# Reading the interface of a minibinder against ApaG

The starting design is a 69-residue minibinder modelled against ApaG, a bacterial Co2+/Mg2+ efflux protein. It pairs one strand with a target strand and lays a helix across the neighbouring surface. All structures and binding outcomes here are computed, not measured.

Target sequence: MQAQIKVTALPKYEPLHEVQGAQHVFSYTIIIENLSKETVQLRRRHWFIADGDIDDREVEGEGVIGEQPILEPGESFEYQSWSPMISEYGSMKGYYTFTTMNNETFKVEIPQFLLMPDYLLN

Starting binder: MVEELFEKYKPIAVAVIRRPDGSVEYKLIYEDEEDESLEEIFNLVLSPEGKKIYSIVIYYPDGKFFQIP

Backbone model:
């Protein structure tokens, strides 16, 4: 049985640390909900980051925020991240890798979201 | 370990940098240095050396934390 995991991404432009150079910083909140009847564990994250027209980056790592959370049926996990960018706009997408308690591995898509500052949205 | 650093040194934030070779670096961030310290971390992530960083997490004493990215 495939587990149903819902991933929500909520990006926000952070003008906190506009500094020397052309870098821009975005935050994003990730909410992961285990809507299945199975207990699962988040193992890895994989991001595809498009930095405007100048760069595509990939990030692969174990867990999130130094953890590999275990989600029982109905549990949610939320974390925040910062994504520095050279360009003033971009996008992120990717996937998480989970395991079931039977050690079956599966991926959960992180749907693409835009990194766009408020002054470009208007 | 991060909680001990907050108690001993009372920084406003602690950055934990993990690299694939297993090394862990702790950077204490103080109020008068916050902007400079975050700029250094963001520049590191965007630099070629950033491709050799496994994770960066910034912790605050109020329980907030941020992964980069």
């Amino acid at each position: 049985m495939q587990a149903q995991i819902k991933v929500t991404a909520l990006p926000k432009y952070e003008p906190l640390h506009e500094v020397q150079g052309a870098q821009h910083v975005f935050s994003y909140t990730i909410i992961i909900e285990n809507l299945s009847k199975e207990t699962v564990q988040l193992r890895r994250r994989h991001w595809f980051i498009a930095d405007g027209d100048i760069d595509d980056r990939e990030v692969e790592g174990e867990g999130v925020i130094g953890e590999q959370p275990i989600l029982e049926p109905g549990e949610s996990f939320e974390y925040q991240s910062w994504s520095p960018m050279i360009s003033e706009y971009g996008s992120m997408k990717g996937y998480y890798t989970f395991t079931t308690m039977n050690n079956e591995t599966f991926k959960v898509e992180i749907p693409q979201f835009l990194l766009m500052p408020d002054y470009l949205l208007n | 370990m991060v909680e001990e650093l907050f108690e001993k040194y009372k920084p406003i934030a602690v950055a934990v940098i993990r690299r694939p070779d297993g090394s862990v670096e702790y950077k204490l961030i103080y109020e008068d240095e916050e902007d400079e310290s975050l700029e250094e971390i963001f520049n590191l992530v965007l630099s070629p050396e950033g491709k050799k960083i496994y994770s960066i997490v910034i912790y605050y004493p109020d329980g907030k934390f941020f992964q980069i990215p």

On the binder's fourth strand, Q67 makes backbone hydrogen bonds with target Q80 and W82. Binder F42, I58, Y60, F66 and I68 gather around target W82, while F42, V45 and L46 on the binder's second helix cover target P84. Each trial mutates the best design so far, which I call the template.

## Trial 1: E39M

With E39M included, the binder is predicted to track the template closely. This second-helix position leans on target V19 as either glutamate or methionine, so its negative charge appears dispensable.

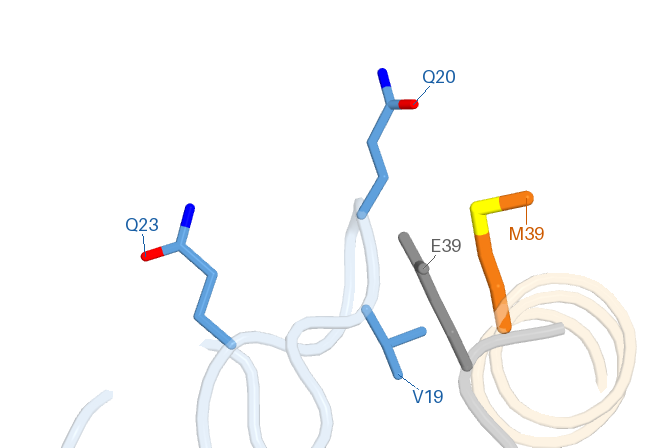
E39M beside target V19, Q20 and Q23, with the old side chain in gray, the new one in orange and target residues in blue. Throughout, dashed lines are the polar contacts of just the one model drawn; the text follows the consensus of the predictions, so the two can differ.

## Trial 2: E39W

If the binder takes E39W, it is expected to bind about as strongly as the template. Tryptophan stays against target V19, reaches Q20 and hydrogen bonds to that residue's backbone. The extra contact brings no evident benefit, so E39 stays.

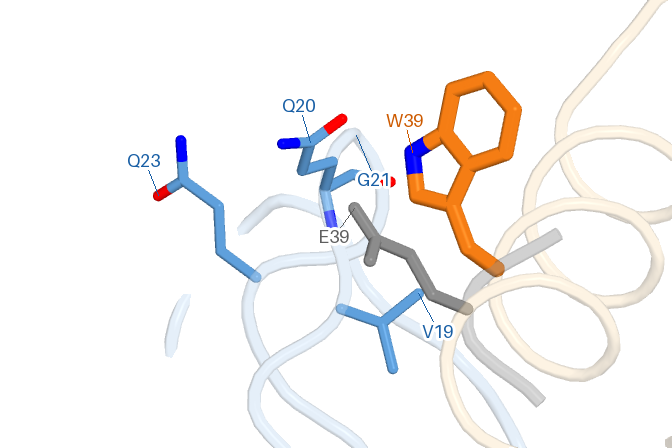
E39W with target V19, Q20, G21 and Q23.

## Trial 3: N43K

Flag on N43K: possibly no change in predicted affinity. The asparagine, also on the second helix, hydrogen bonds to target Q23, whereas lysine only grazes target Q20. That bond seems to be worth little, as is common where water competes for polar groups. The template is unchanged.

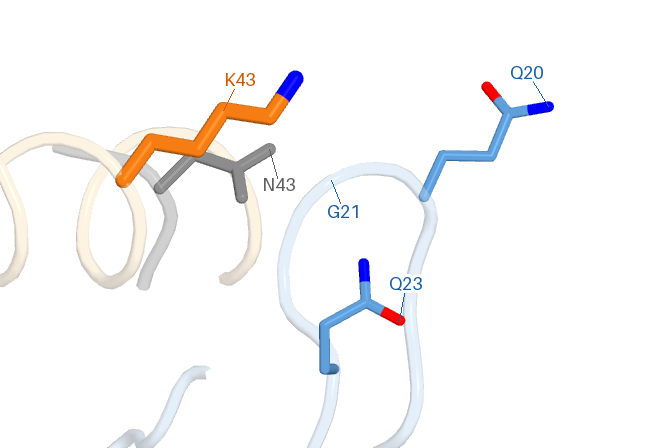
N43K near target Q20, G21 and Q23.

## Trial 4: E39L

With E39L in place, modelled binding stays level with the template. Leucine rests on target V19 as glutamate does. A hydrophobic partner for valine is chemically reasonable, but it earns nothing here and is not kept.

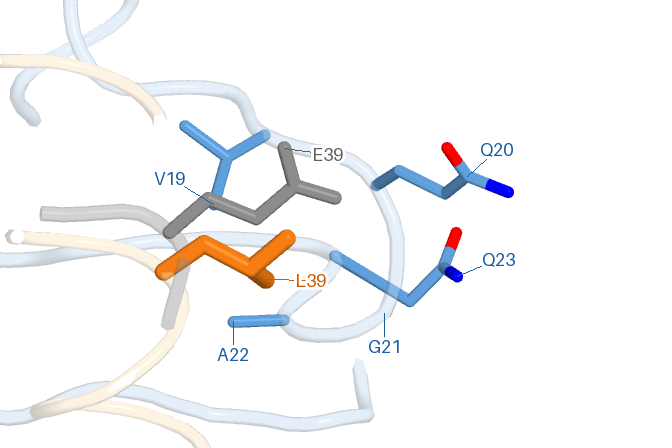
E39L alongside target V19 through Q23.

## Trial 5: Q67Y

If Q67Y is introduced, the binder is predicted to bind less strongly. Glutamine sits among target R45, V64, I65 and S81, hydrogen bonding to the I65 backbone while its own backbone pairs the strands. The tyrosine variant cannot be placed reliably, so its contacts are unknown. A rigid ring may be too bulky for this spot, and Q67 stays.

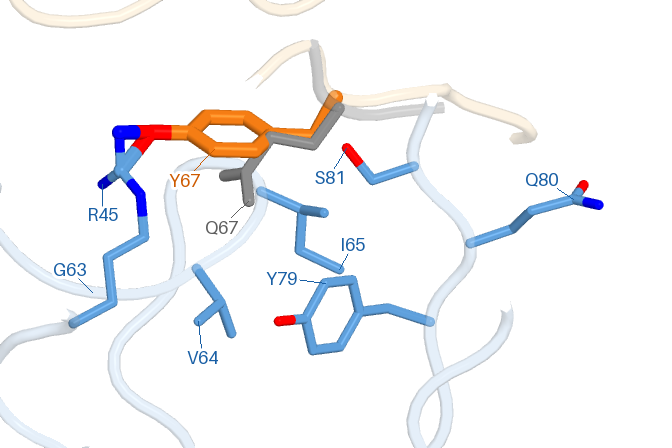
Q67Y among target R45, V64, I65, Q80 and S81.

## Trial 6: E34L

Flag on E34L: possibly neutral for computed affinity. Neither side chain at this second-helix position holds a lasting contact with ApaG, which probably explains the indifference. The template keeps E34.

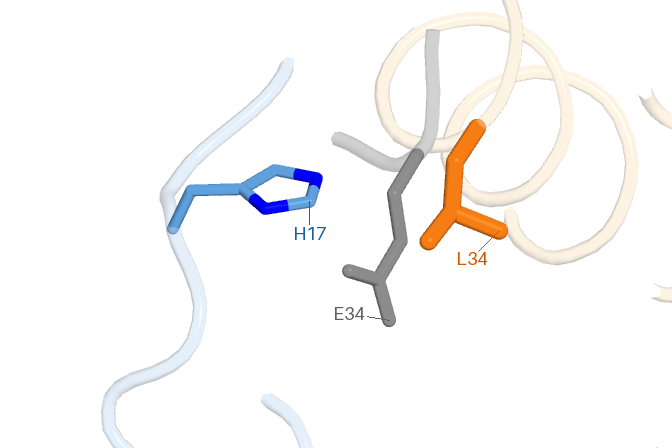
E34L shown with target H17.

## Trial 7: F65K

As long as F65K is included, the binder is predicted to outbind the template. Phenylalanine on the fourth strand lies against target I65. Lysine preserves that contact and adds a salt bridge to target E67, so its hydrocarbon stem and charged tip plausibly suit a hydrophobic patch bordered by an acid.

Elsewhere, binder Y54 gains a hydrogen bond to target R44, binder Q67 trades packing against target V64 and I65 for Y79, and binder I68 leaves target P84. F65K joins the template.

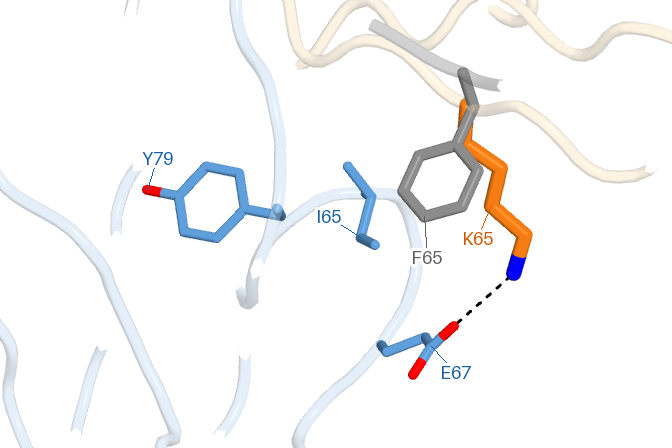
F65K with target I65, E67 and Y79.

## Trial 8: Q67H

If the template receives Q67H, it is expected to bind less strongly. Histidine retains the strand pairing and the bond to the target I65 backbone. It loses target Y79 but meets V64 and I65 and hydrogen bonds to R45, while binder P69 slips off target S83.

These contacts do not readily explain the loss. Since both rings tried here fare worse, the site may prefer a slim, flexible side chain. Q67 is retained.

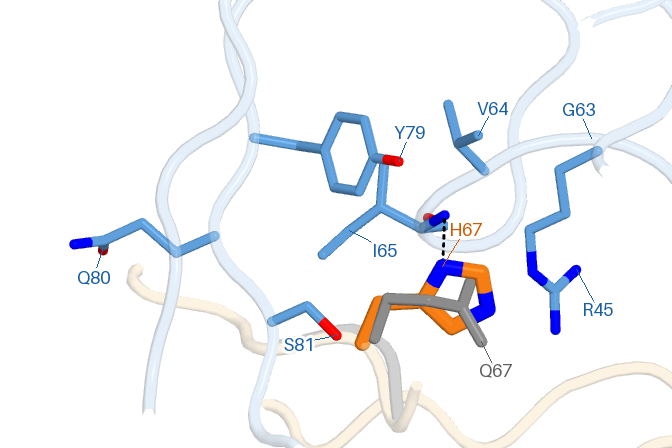
Q67H among target R45, V64, I65, Y79 and S81.

## Trial 9: F42I

Flag on F42I: a predicted loss of affinity. Phenylalanine reaches from the second helix to target V25, W82 and P84. Isoleucine keeps P84 and picks up V19 on the target but gives up V25 and W82, suggesting that a shorter, branched side chain cannot span the patch. Binder Y54 also loses its bond to target R44. New contacts from binder K65, Q67 and I68 do not compensate, so F42 stays.

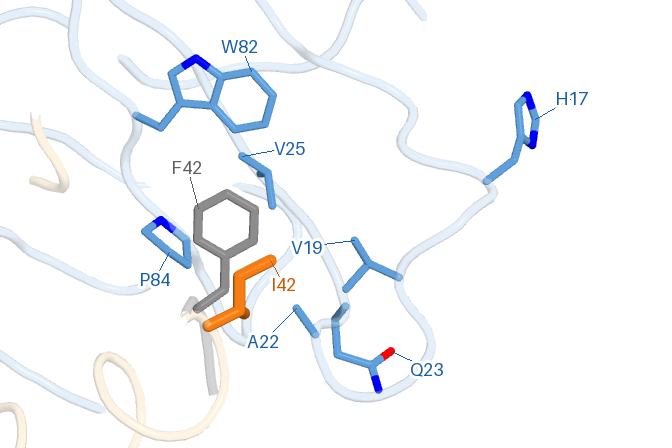
F42I facing target V19, V25, W82 and P84.

## Trial 10: P69E

With P69E included, the binder is predicted to keep pace with the template. The terminal proline touches target I49, V59 and S83, and its backbone bonds to R45. Glutamate instead forms a salt bridge with target R45, a hydrogen bond to W47 and backbone bonds to R57 and W82. Binder Q67 meanwhile loses target R45 and Y79. This looks like an even exchange of packing for polar contacts, and P69 remains.

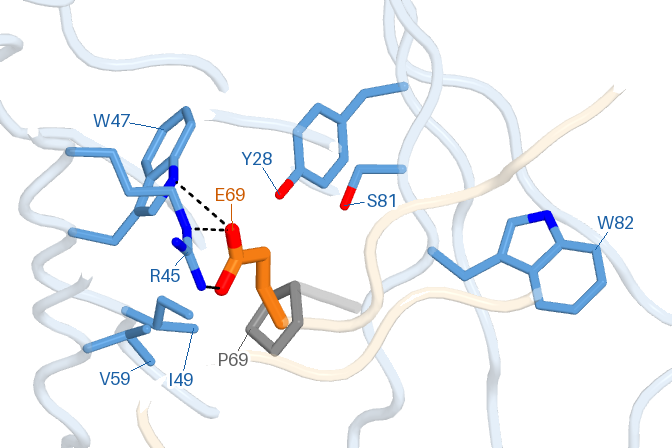
P69E with target R45, W47, I49, V59 and W82.

## Trial 11: E39I

If E39I is made, the binder is expected to bind about as strongly as before. Isoleucine meets target V19, like glutamate and every other residue tried here. The position seems broadly tolerant, and the template stands.

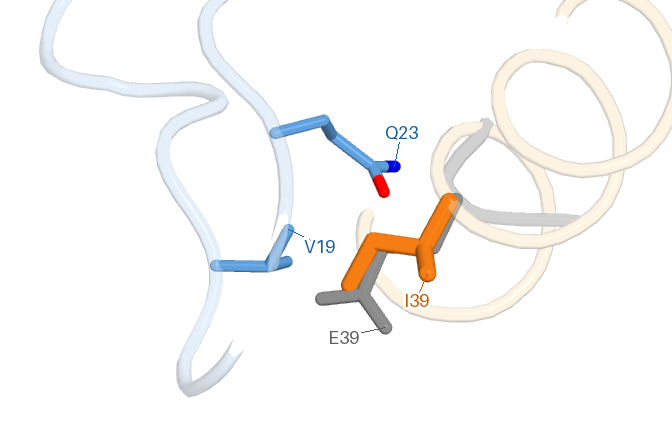
E39I next to target V19 and Q23.

## Trial 12: I68Y

Flag on I68Y: a computed drop in affinity. Isoleucine, just past the fourth strand, sits against target W82. Tyrosine keeps that contact, adds target S83 and P84, and hydrogen bonds to R57.

The surroundings shift too. Binder I41, V45 and I56 now meet target W82 while binder F66 leaves it, and binder Y54 and P69 lose their bonds to target R44 and R45, respectively. Accommodating the larger ring may cost more than its contacts return, so I68 stays.

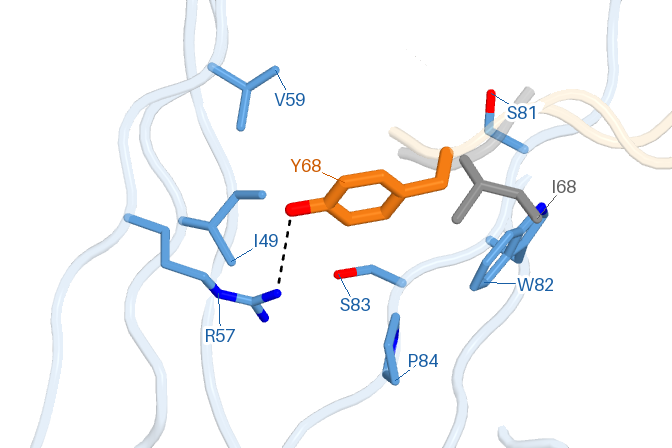
I68Y near target R57, W82, S83 and P84.

## Trial 13: F66V

As long as F66V is present, the binder is predicted to outbind the template. Phenylalanine contacts target Q80 and W82, whereas valine contacts target S81 and W82. That small shift is not an obvious explanation. Valine does favor strand conformations, so it may steady the segment that pairs with ApaG. F66V is carried forward with F65K.

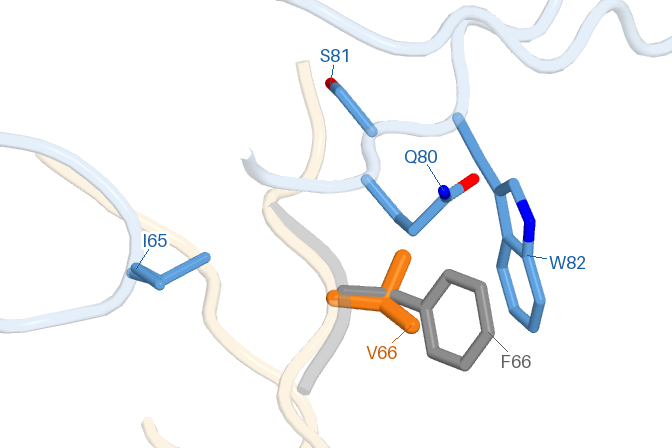
F66V beside target I65, Q80, S81 and W82.

## Trial 14: Y54N

If Y54N is added, the binder is expected to bind more strongly. Tyrosine on the third strand lies over target G61 and E62 and hydrogen bonds to R44 and E62. Asparagine keeps the target G61 contact, the bond to the E62 backbone and the bond from its own backbone to R45, but drops the rest. Binder P69 also loses target I49.

Lost contacts do not explain a gain, though a compact polar residue may fit more easily against the target backbone. Y54N enters the template.

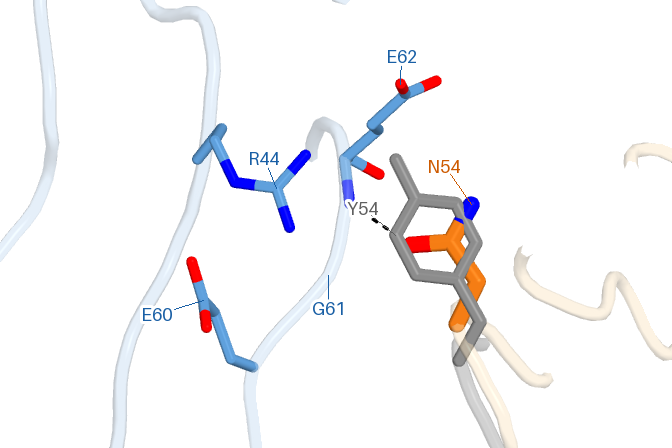
Y54N with target R44, E60, G61 and E62.

## Trial 15: L46A

Flag on L46A: a large predicted loss of affinity. In the template, this second-helix leucine covers target P84, M85 and I86. Alanine reaches none of them and only brushes target R57. Uncovering that hydrophobic patch is the likely cost, and a new contact between binder L38 and target W82 does not offset it. L46 stays.

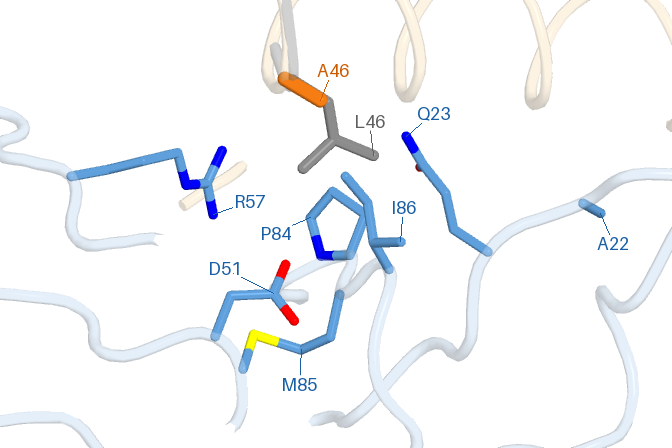
L46A opposite target R57, P84, M85 and I86.

## Trial 16: P20K

With P20K included, modelled binding remains close to the template's. The loop proline has no consistent target contact, while lysine forms a salt bridge with target E60. The cost of shedding water or loosening the loop may cancel that attraction. The mutation is not carried forward.

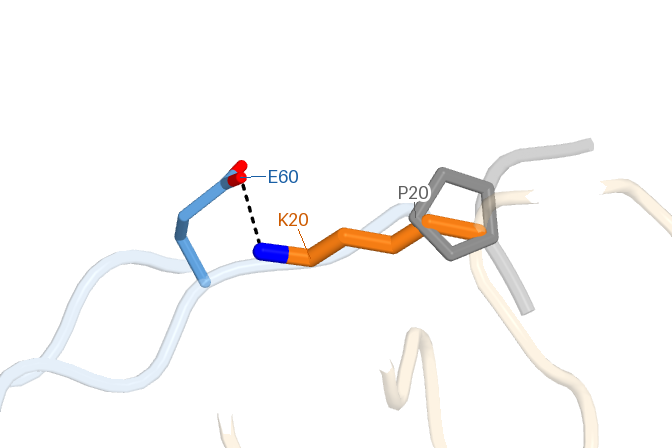
P20K shown with target E60.

## What ApaG wants from a binder

The best design of the series carries Y54N + F65K + F66V. It is predicted to bind far better than the start, and its interface is modelled with confidence.

Final binder: MVEELFEKYKPIAVAVIRRPDGSVEYKLIYEDEEDESLEEIFNLVLSPEGKKINSIVIYYPDGKKVQIP

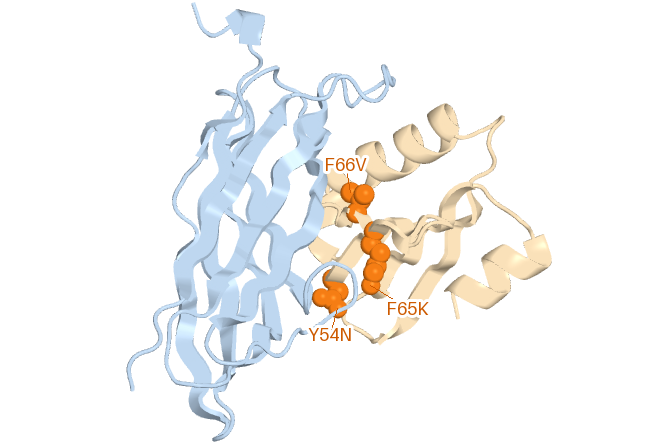
The final complex, with ApaG in pale blue, the binder in pale orange and binder side chains N54, K65 and V66 as orange spheres.

The predictions favor hydrophobic cover over target W82 and P84 through I86, beside a paired strand. On the binder's helix, that means an aromatic ring at 42 and a side chain with leucine's reach at 46. Along the binder's pairing segment, they favor lysine at 65 to meet target I65 and E67, compact valine at 66, flexible glutamine at 67 and isoleucine at 68. At binder position 54, small, polar asparagine is preferred to tyrosine.

The predictions argue against shortening binder F42 or especially L46, and against aromatic rings at 67 or 68. The mutations tried at binder positions 20, 34, 39, 43 and 69 make little difference, even when they add a hydrogen bond or salt bridge, so an extra contact alone is weak grounds for expecting tighter binding.